The nanobody covered a largely hydrophobic patch on a DUF2007 domain-containing protein, formed by two helices and an adjoining strand.

Target sequence: MNDLVTIATFLNVTEANIVKGLLESEGIQVFIYDEQAAINFVNYIGGVRLVVKKSDVERAREIIQSKPNA

Starting nanobody: QVQLQESGGGLVQAGGSLRLSCAASEHIPNVNFYGWFRQAPGKEREFVAAIRTSDGRTYYADSVKGRFTISRDNAKRTQYLQMSSLKPEDTAVYYCAALLFSGDDELLSLAAYWGQGTQVTVSS

A model of the two together, with the target as the first chain:
């Protein structure tokens, strides 16, 4: 049982780490998955995914969100 | 064309203080956070501090809590980083940024404006 949810994507790990630091300052555990290595030499554009536990999704979105709380 | 420009960096002895400023050349709509980040040689750029535009709430990396204070003057389009009790490990290039999140409710993406950086060197 692993309820991990991607809440944001980035073009590079530097920007992902910045947002990770912001969320971690509020006690949210953040995982970064860098999938760009799987896209070398092809037409795909990969992303760096910022992932949190499902239980933290609403709080993480409230911190960084572009939409109001329900 | 929007430009962010940092100022106020320099050389300071440990225990000293500096105030960094970052001014935008024009208004940037829909910014979610104004922030400060830093990069020491051989390290990745890391979060230092941010202020959320919707309510003014501030966020700090653990390594700087209690020593650094971020603030924003919207009329001057300028954010500030007041740094106190500086340590040699605070030595880095400091970058300001404006962060914009967009996308649907389930997945957001980031757009960012960055300054060119200002050097802060803390000697022992």
């Amino acid at each position: 049982m692993n309820d991990l949810v991607t809440i944001a994507t980035f073009l590079n790990v530097t920007e992902a780490n910045i947002v990770k630091g912001l969320l971690e300052s509020e006690g949210i555990q953040v995982f970064i998955y860098d999938e760009q290595a799987a896209i070398n030499f092809v037409n795909y554009i990969g992303g760096v995914r910022l992932v949190v536990k499902k239980s933290d999704v609403e709080r993480a979105r409230e911190i960084i969100q572009s939409k109001p709380n329900a | 064309q929007v430009q962010l420009q940092e100022s106020g960096g320099g050389l300071v002895q440990a225990g000293g203080s500096l105030r960094l400023s970052c001014a935008a050349s024009e208004h940037i709509p829909n910014v979610n956070f104004y922030g400060w980040f830093r990069q020491a040689p051989g390290k990745e750029r890391e979060f230092v501090a941010a202020i959320r535009t919707s309510d003014g709430r501030t966020y700090y990396a653990d390594s700087v809590k209690g020593r650094f204070t971020i603030s924003r003057d919207n009329a001057k389009r300028t954010q500030y980083l007041q740094m106190s009790s500086l340590k040699p490990e605070d030595t880095a290039v400091y970058y300001c940024a404006a962060l914009l999140f967009s996308g649907d409710d389930e997945l957001l993406s980031l757009a960012a404006y960055w300054g060119q950086g200002t050097q802060v060197t803390v000697s022992s």

At the start, binder F33 and Y59 lay against target L22 and I63, while CDR3 ran beside the strand at target T9. All structures and outcomes were computed, and none was measured in an assay. Each mutant was compared with its parent, the best design so far, and only improvements were carried forward.

The first mutant combined R to S at position 52, D to L at position 105 and L to P at position 108. In CDR2, R52 had hydrogen-bonded to the backbone of target E62 and I63. In CDR3, D105 had grazed target R61, while L108 had rested on target A8 and I64 and paired backbones with T9. The mutant was predicted to perform far worse than the parent. No reliable pose emerged. Proline cannot donate a backbone hydrogen bond and may have disrupted the pairing, but no mutation could be singled out.

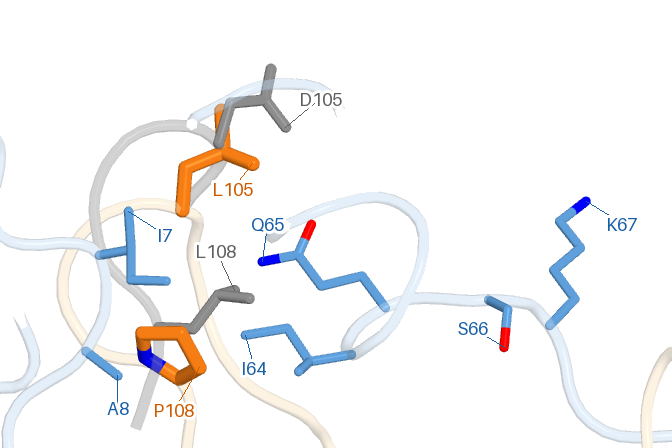
L to P at position 108 and D to L at position 105 (old side chains gray, new orange), with target I7, A8, I64 and Q65 (blue). Dashes in these pictures mark polar contacts in a single prediction; the text goes by what most predictions agree on, which may be fewer bonds.

The second mutant changed N to G at position 30, a CDR1 site without steady target contact. It was a comparable predicted hit to the parent. G30 only brushed target P68 and N69, apparently too lightly to matter.

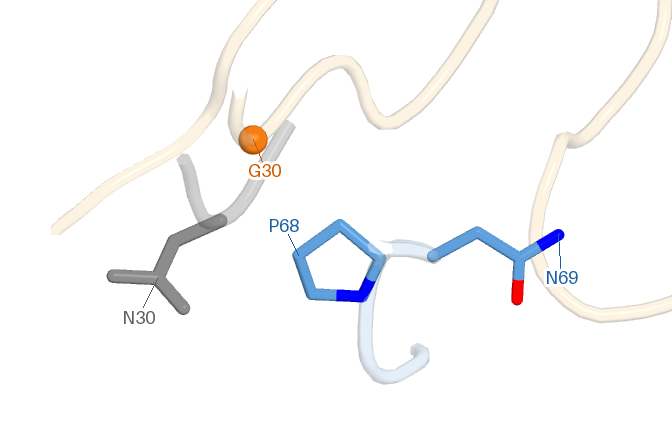
N to G at position 30, with target P68 and N69.

Next came N to D at position 32, F to A at position 33 and D to Y at position 105. In CDR1, N32 had skimmed target S66 and F33 had nestled against target L22, I63 and I64; D105 had grazed target R61. The computed result was a large regression, with no dependable pose. Removing the aromatic ring from a hydrophobic patch was a plausible cause, though not an isolated one.

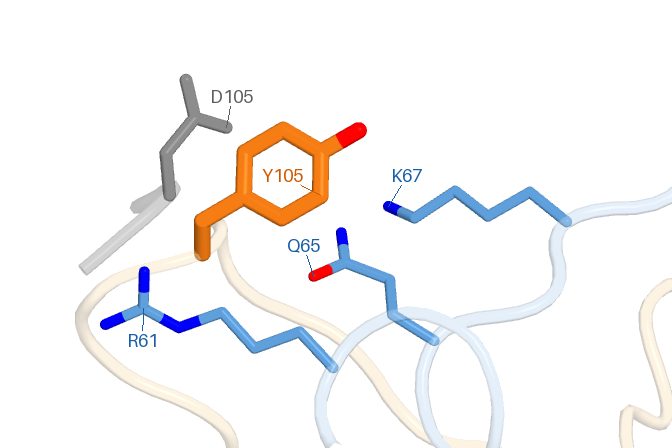
D to Y at position 105, with target R61, Q65 and K67.

L to Y at position 108 replaced the leucine that met target A8, T9 and I64. The modelled interface was likely as good as the parent's. Y108 kept the backbone bond to target T9, lay against A8, F10 and Q65, and hydrogen-bonded to Q65. These new contacts may have offset the loss of target I64.

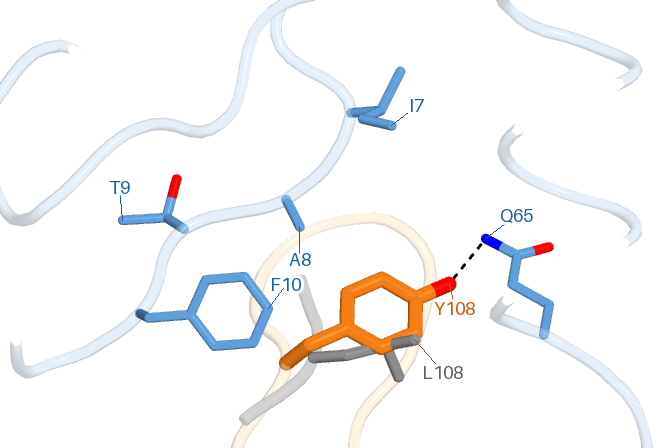
L to Y at position 108, with the old binder overlaid on the new pose beside target A8, T9, F10 and Q65.

Another mutant joined N to G at position 32, R to S at position 52 and F to W at position 101. N32 had skimmed target S66, R52 had bonded to target E62 and I63, and F101 in CDR3 had contacted target V19. It was predicted to perform far worse and could not be placed with confidence. Lost arginine bonds or crowding by tryptophan could have contributed, but the effects were not separable.

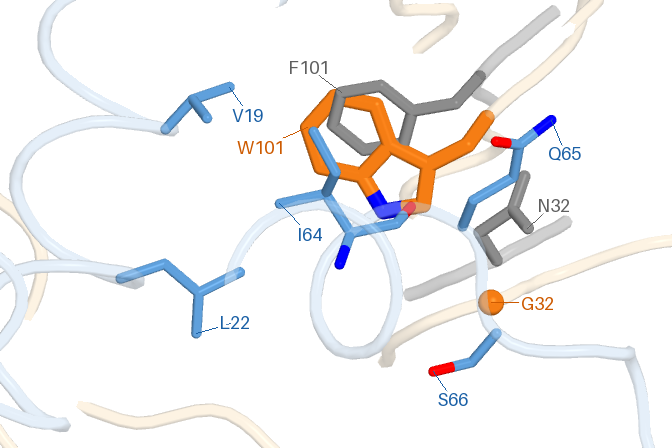
F to W at position 101 and N to G at position 32, with target V19, L22, I64 and S66.

L to I at position 107 was paired with L to V at position 108. L107 had leaned on target T9, and L108 had met target A8, T9 and I64. This was a stronger predicted hit and became the parent. I107 now lay against target I7 and A8. V108 paired backbones with target I7 as well as T9 and contacted A8, I64 and Q65, while the backbone of binder D104 bonded to target Q65. Both new residues are beta-branched and favor extended backbones, so together they probably suited the target strand.

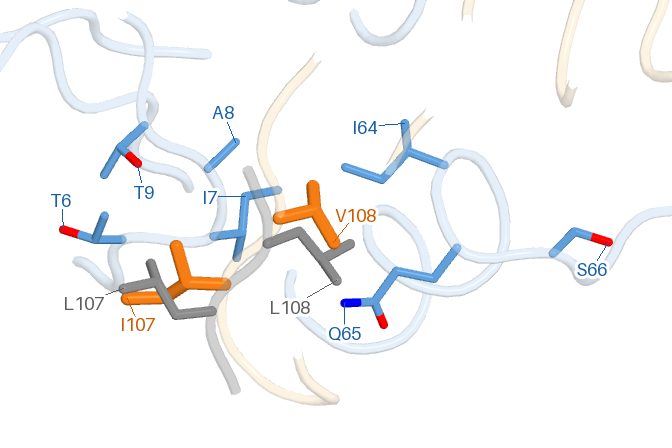
L to I at position 107 and L to V at position 108, with target I7, A8, T9 and Q65.

L to F at position 110 altered a CDR3 residue that touched target F10 and E15. The computed result was an improvement, and the mutation was kept. F110 retained those contacts, reached target I18 and V19, and paired backbones with T9. Binder I107 gained target T6, although the D104 bond and the contact of V108 with target I64 disappeared. The larger ring likely filled the space between strand and helix better.

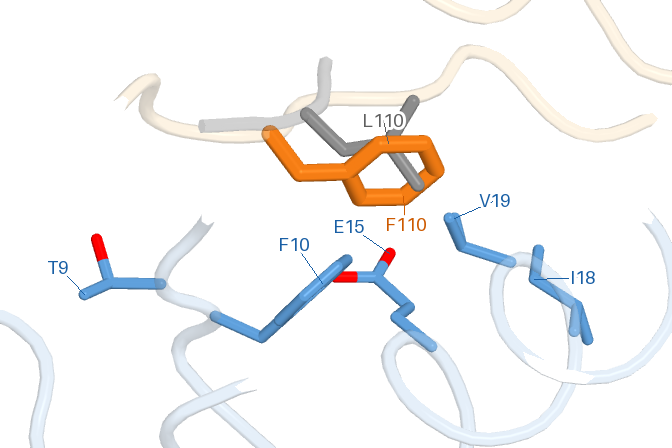
L to F at position 110, with target T9, F10, E15, I18 and V19.

In CDR1, P to S at position 29 accompanied N to G at position 30. P29 had made no lasting contact, and N30 now grazed target P68. The modelled interface was likely equal to the parent's, so neither mutation was retained. S29 found no steady partner and G30 merely brushed target P68 and N69, consistent with little effect.

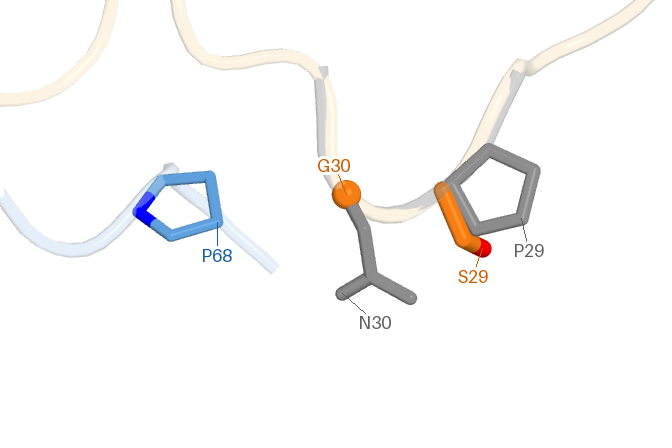
P to S at position 29 and N to G at position 30, with target P68.

Those two mutations were then combined with S to R at position 102, in CDR3. Of the old residues, only N30 had even grazed the target. This mutant was predicted to perform better and became the parent. CDR1 now engaged the target's tail: binder H27 and S29 hydrogen-bonded to the backbone of target A70, and the backbones of binder I28, G30 and V31 bonded to target N69. R102 was the only difference from the previous mutant, yet it had no steady target contact. Its effect was presumably indirect, and the contacts did not reveal how it arose.

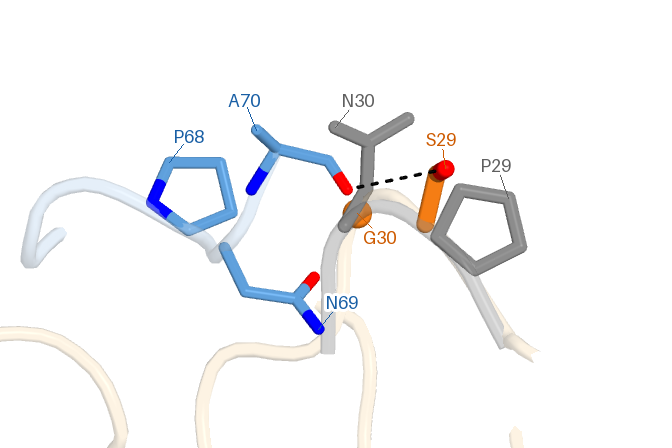
P to S at position 29 and N to G at position 30, with target P68, N69 and A70.

F to Y at position 110 added a hydroxyl to a residue that lay against target F10, E15 and V19 and paired with T9. It was a weaker predicted hit than the parent. Y110 kept all these contacts, so they did not explain the decline. Elsewhere, binder S29 lost target A70, while binder R45 and T53 gained target I18 and N69, respectively. Partly burying the hydroxyl may have carried a cost.

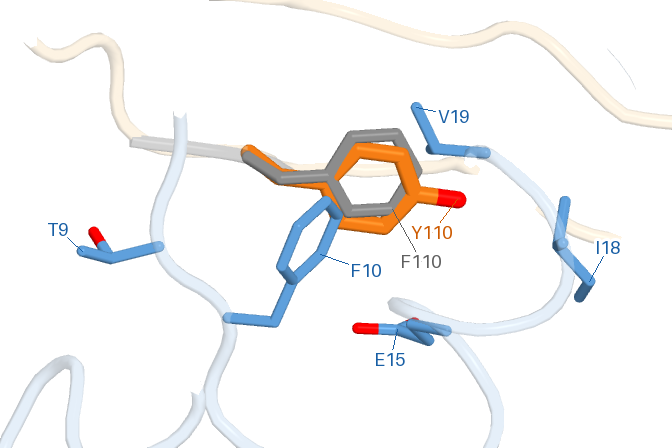
F to Y at position 110, with target T9, F10, E15, I18 and V19.

F to V at position 33 came with E to R at position 106. F33 had covered target L22, I63 and I64, while E106 in CDR3 had rested on target R61 and bonded to it through its backbone. The computed result was a large regression. V33 scarcely reached target L22 and I63, R106 kept only the backbone bond, and CDR1 lost bonds to the tail. An underfilled patch, repulsion between arginines, or both could have been responsible.

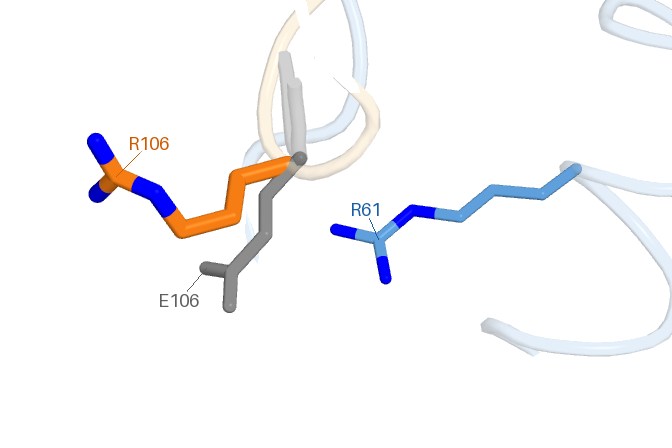
E to R at position 106, with target R61.

G to A at position 30 added a methyl group where the backbone bonded to target N69. The modelled interface was likely worse than the parent's. A30 only skimmed the tail, and binder I28, S29 and V31 lost bonds to it, although binder T53 and S54 gained bonds to target N69 and S66, respectively. Once engaged with the tail, the loop probably needed glycine's small size or backbone freedom.

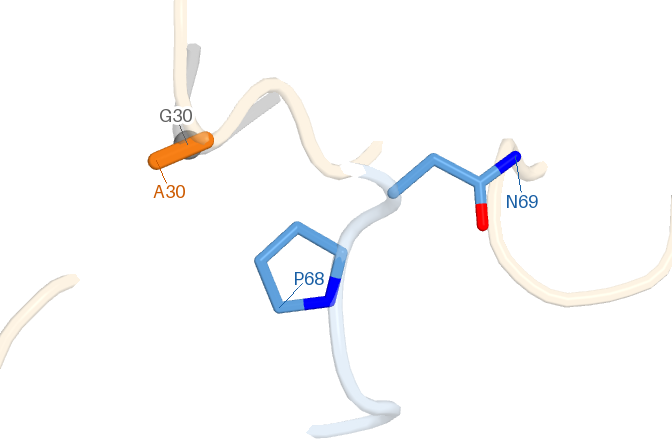
G to A at position 30, with target P68 and N69.

S to V at position 29 replaced the serine that bonded to target A70. The mutant was predicted to perform on par with the parent. V29 instead rested against target A70, and binder V31 against target N69, suggesting that packing could substitute for the hydrogen bond.

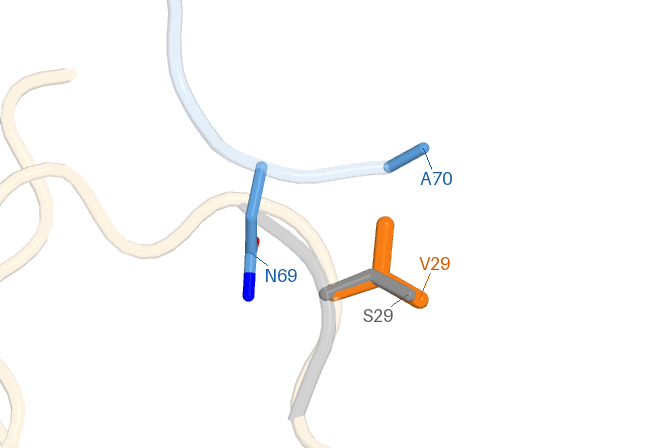
S to V at position 29, with target N69 and A70.

Y to H at position 59 was combined with S to L at position 109. In CDR2, Y59 had lain across target L22, E26 and I63; in CDR3, S109 had grazed target T9. This was a weaker predicted hit. H59 kept target L22 and E26 and hydrogen-bonded to the latter, but lost I63, while L109 remained peripheral. Contacts also shifted elsewhere. The smaller, more polar ring was the likelier cause, though it was not tested alone.

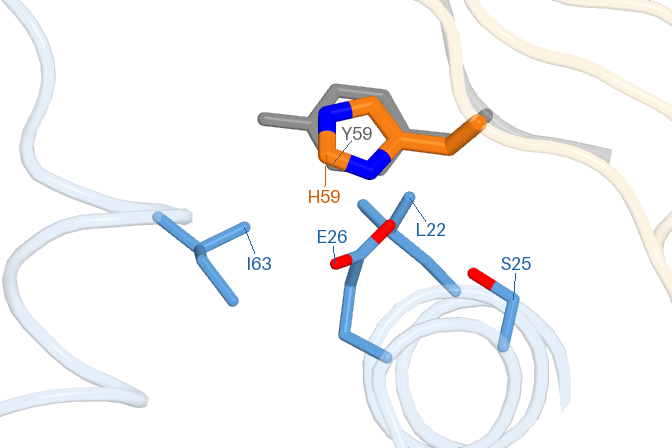
Y to H at position 59, with target L22, S25, E26 and I63.

Y to A at position 59 changed that same tyrosine on its own. The computed result was a large regression from the parent. A59 made only glancing contact with target L22, S25 and E26, and CDR1 lost bonds to the tail. The ring therefore appeared to steady the wider interface as well as cover its own patch.

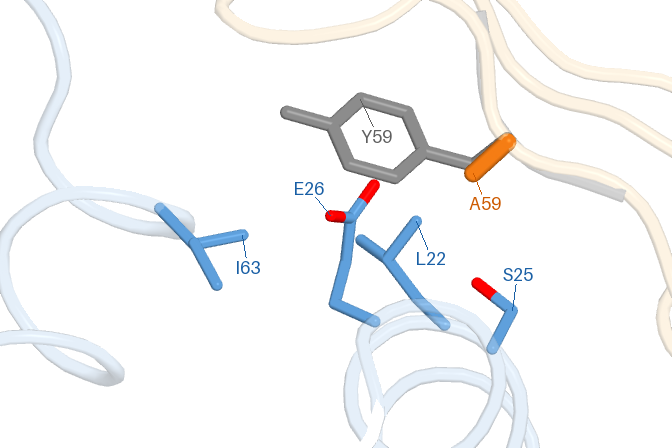
Y to A at position 59, with target L22, S25, E26 and I63.

D to T at position 105 altered a residue whose backbone now bonded to target Q65. The modelled interface was likely equal to the parent's. T105 kept that bond, probably because it did not depend on the side chain, although binder E106 no longer rested on target R61.

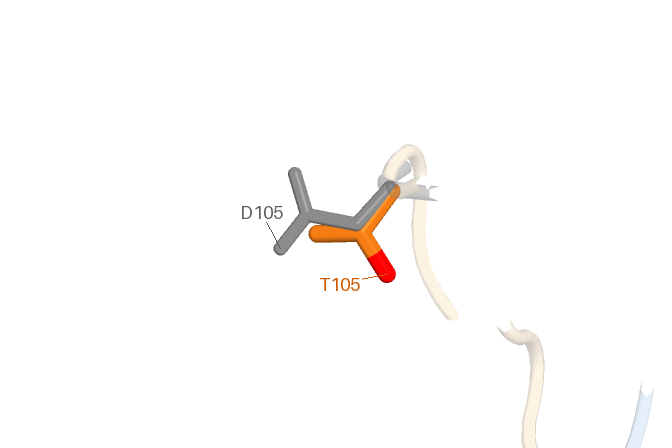
D to T at position 105, with no target residue near enough to be drawn.

The best design carried S29, G30, R102, I107, V108 and F110, and was predicted to be far better than the start, with a confidently modelled interface.

Final sequence: QVQLQESGGGLVQAGGSLRLSCAASEHISGVNFYGWFRQAPGKEREFVAAIRTSDGRTYYADSVKGRFTISRDNAKRTQYLQMSSLKPEDTAVYYCAALLFRGDDEIVSFAAYWGQGTQVTVSS

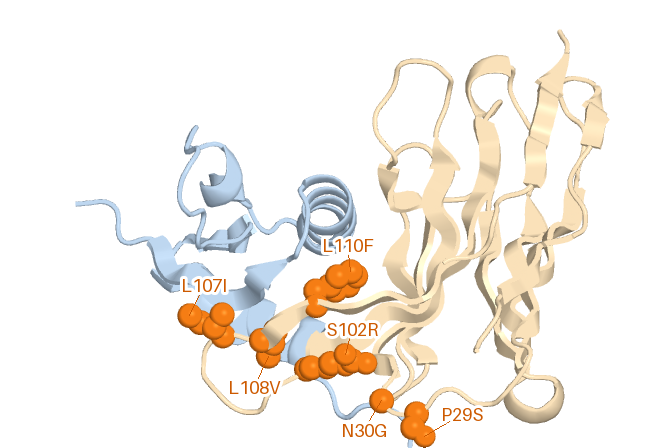
The final complex, with the target pale blue, the binder pale orange and the mutated side chains as orange spheres.

Overall, the predictions favored aromatic binder residues over the target's hydrophobic surface: F33 and Y59 on target L22 and I63, and F110 on target F10 and V19. They favored the beta-branched pair I107 and V108 along the target strand, with backbone pairing to target I7 and T9. At the target's tail they favored binder G30, in the presence of R102, while position 29 accepted serine or valine and position 105 aspartate or threonine. They disfavored alanine at binder positions 30 and 59 and tyrosine at 110. Small residues at 33, serine at 52 and proline at 108 also looked best avoided, although each was tested only alongside other mutations.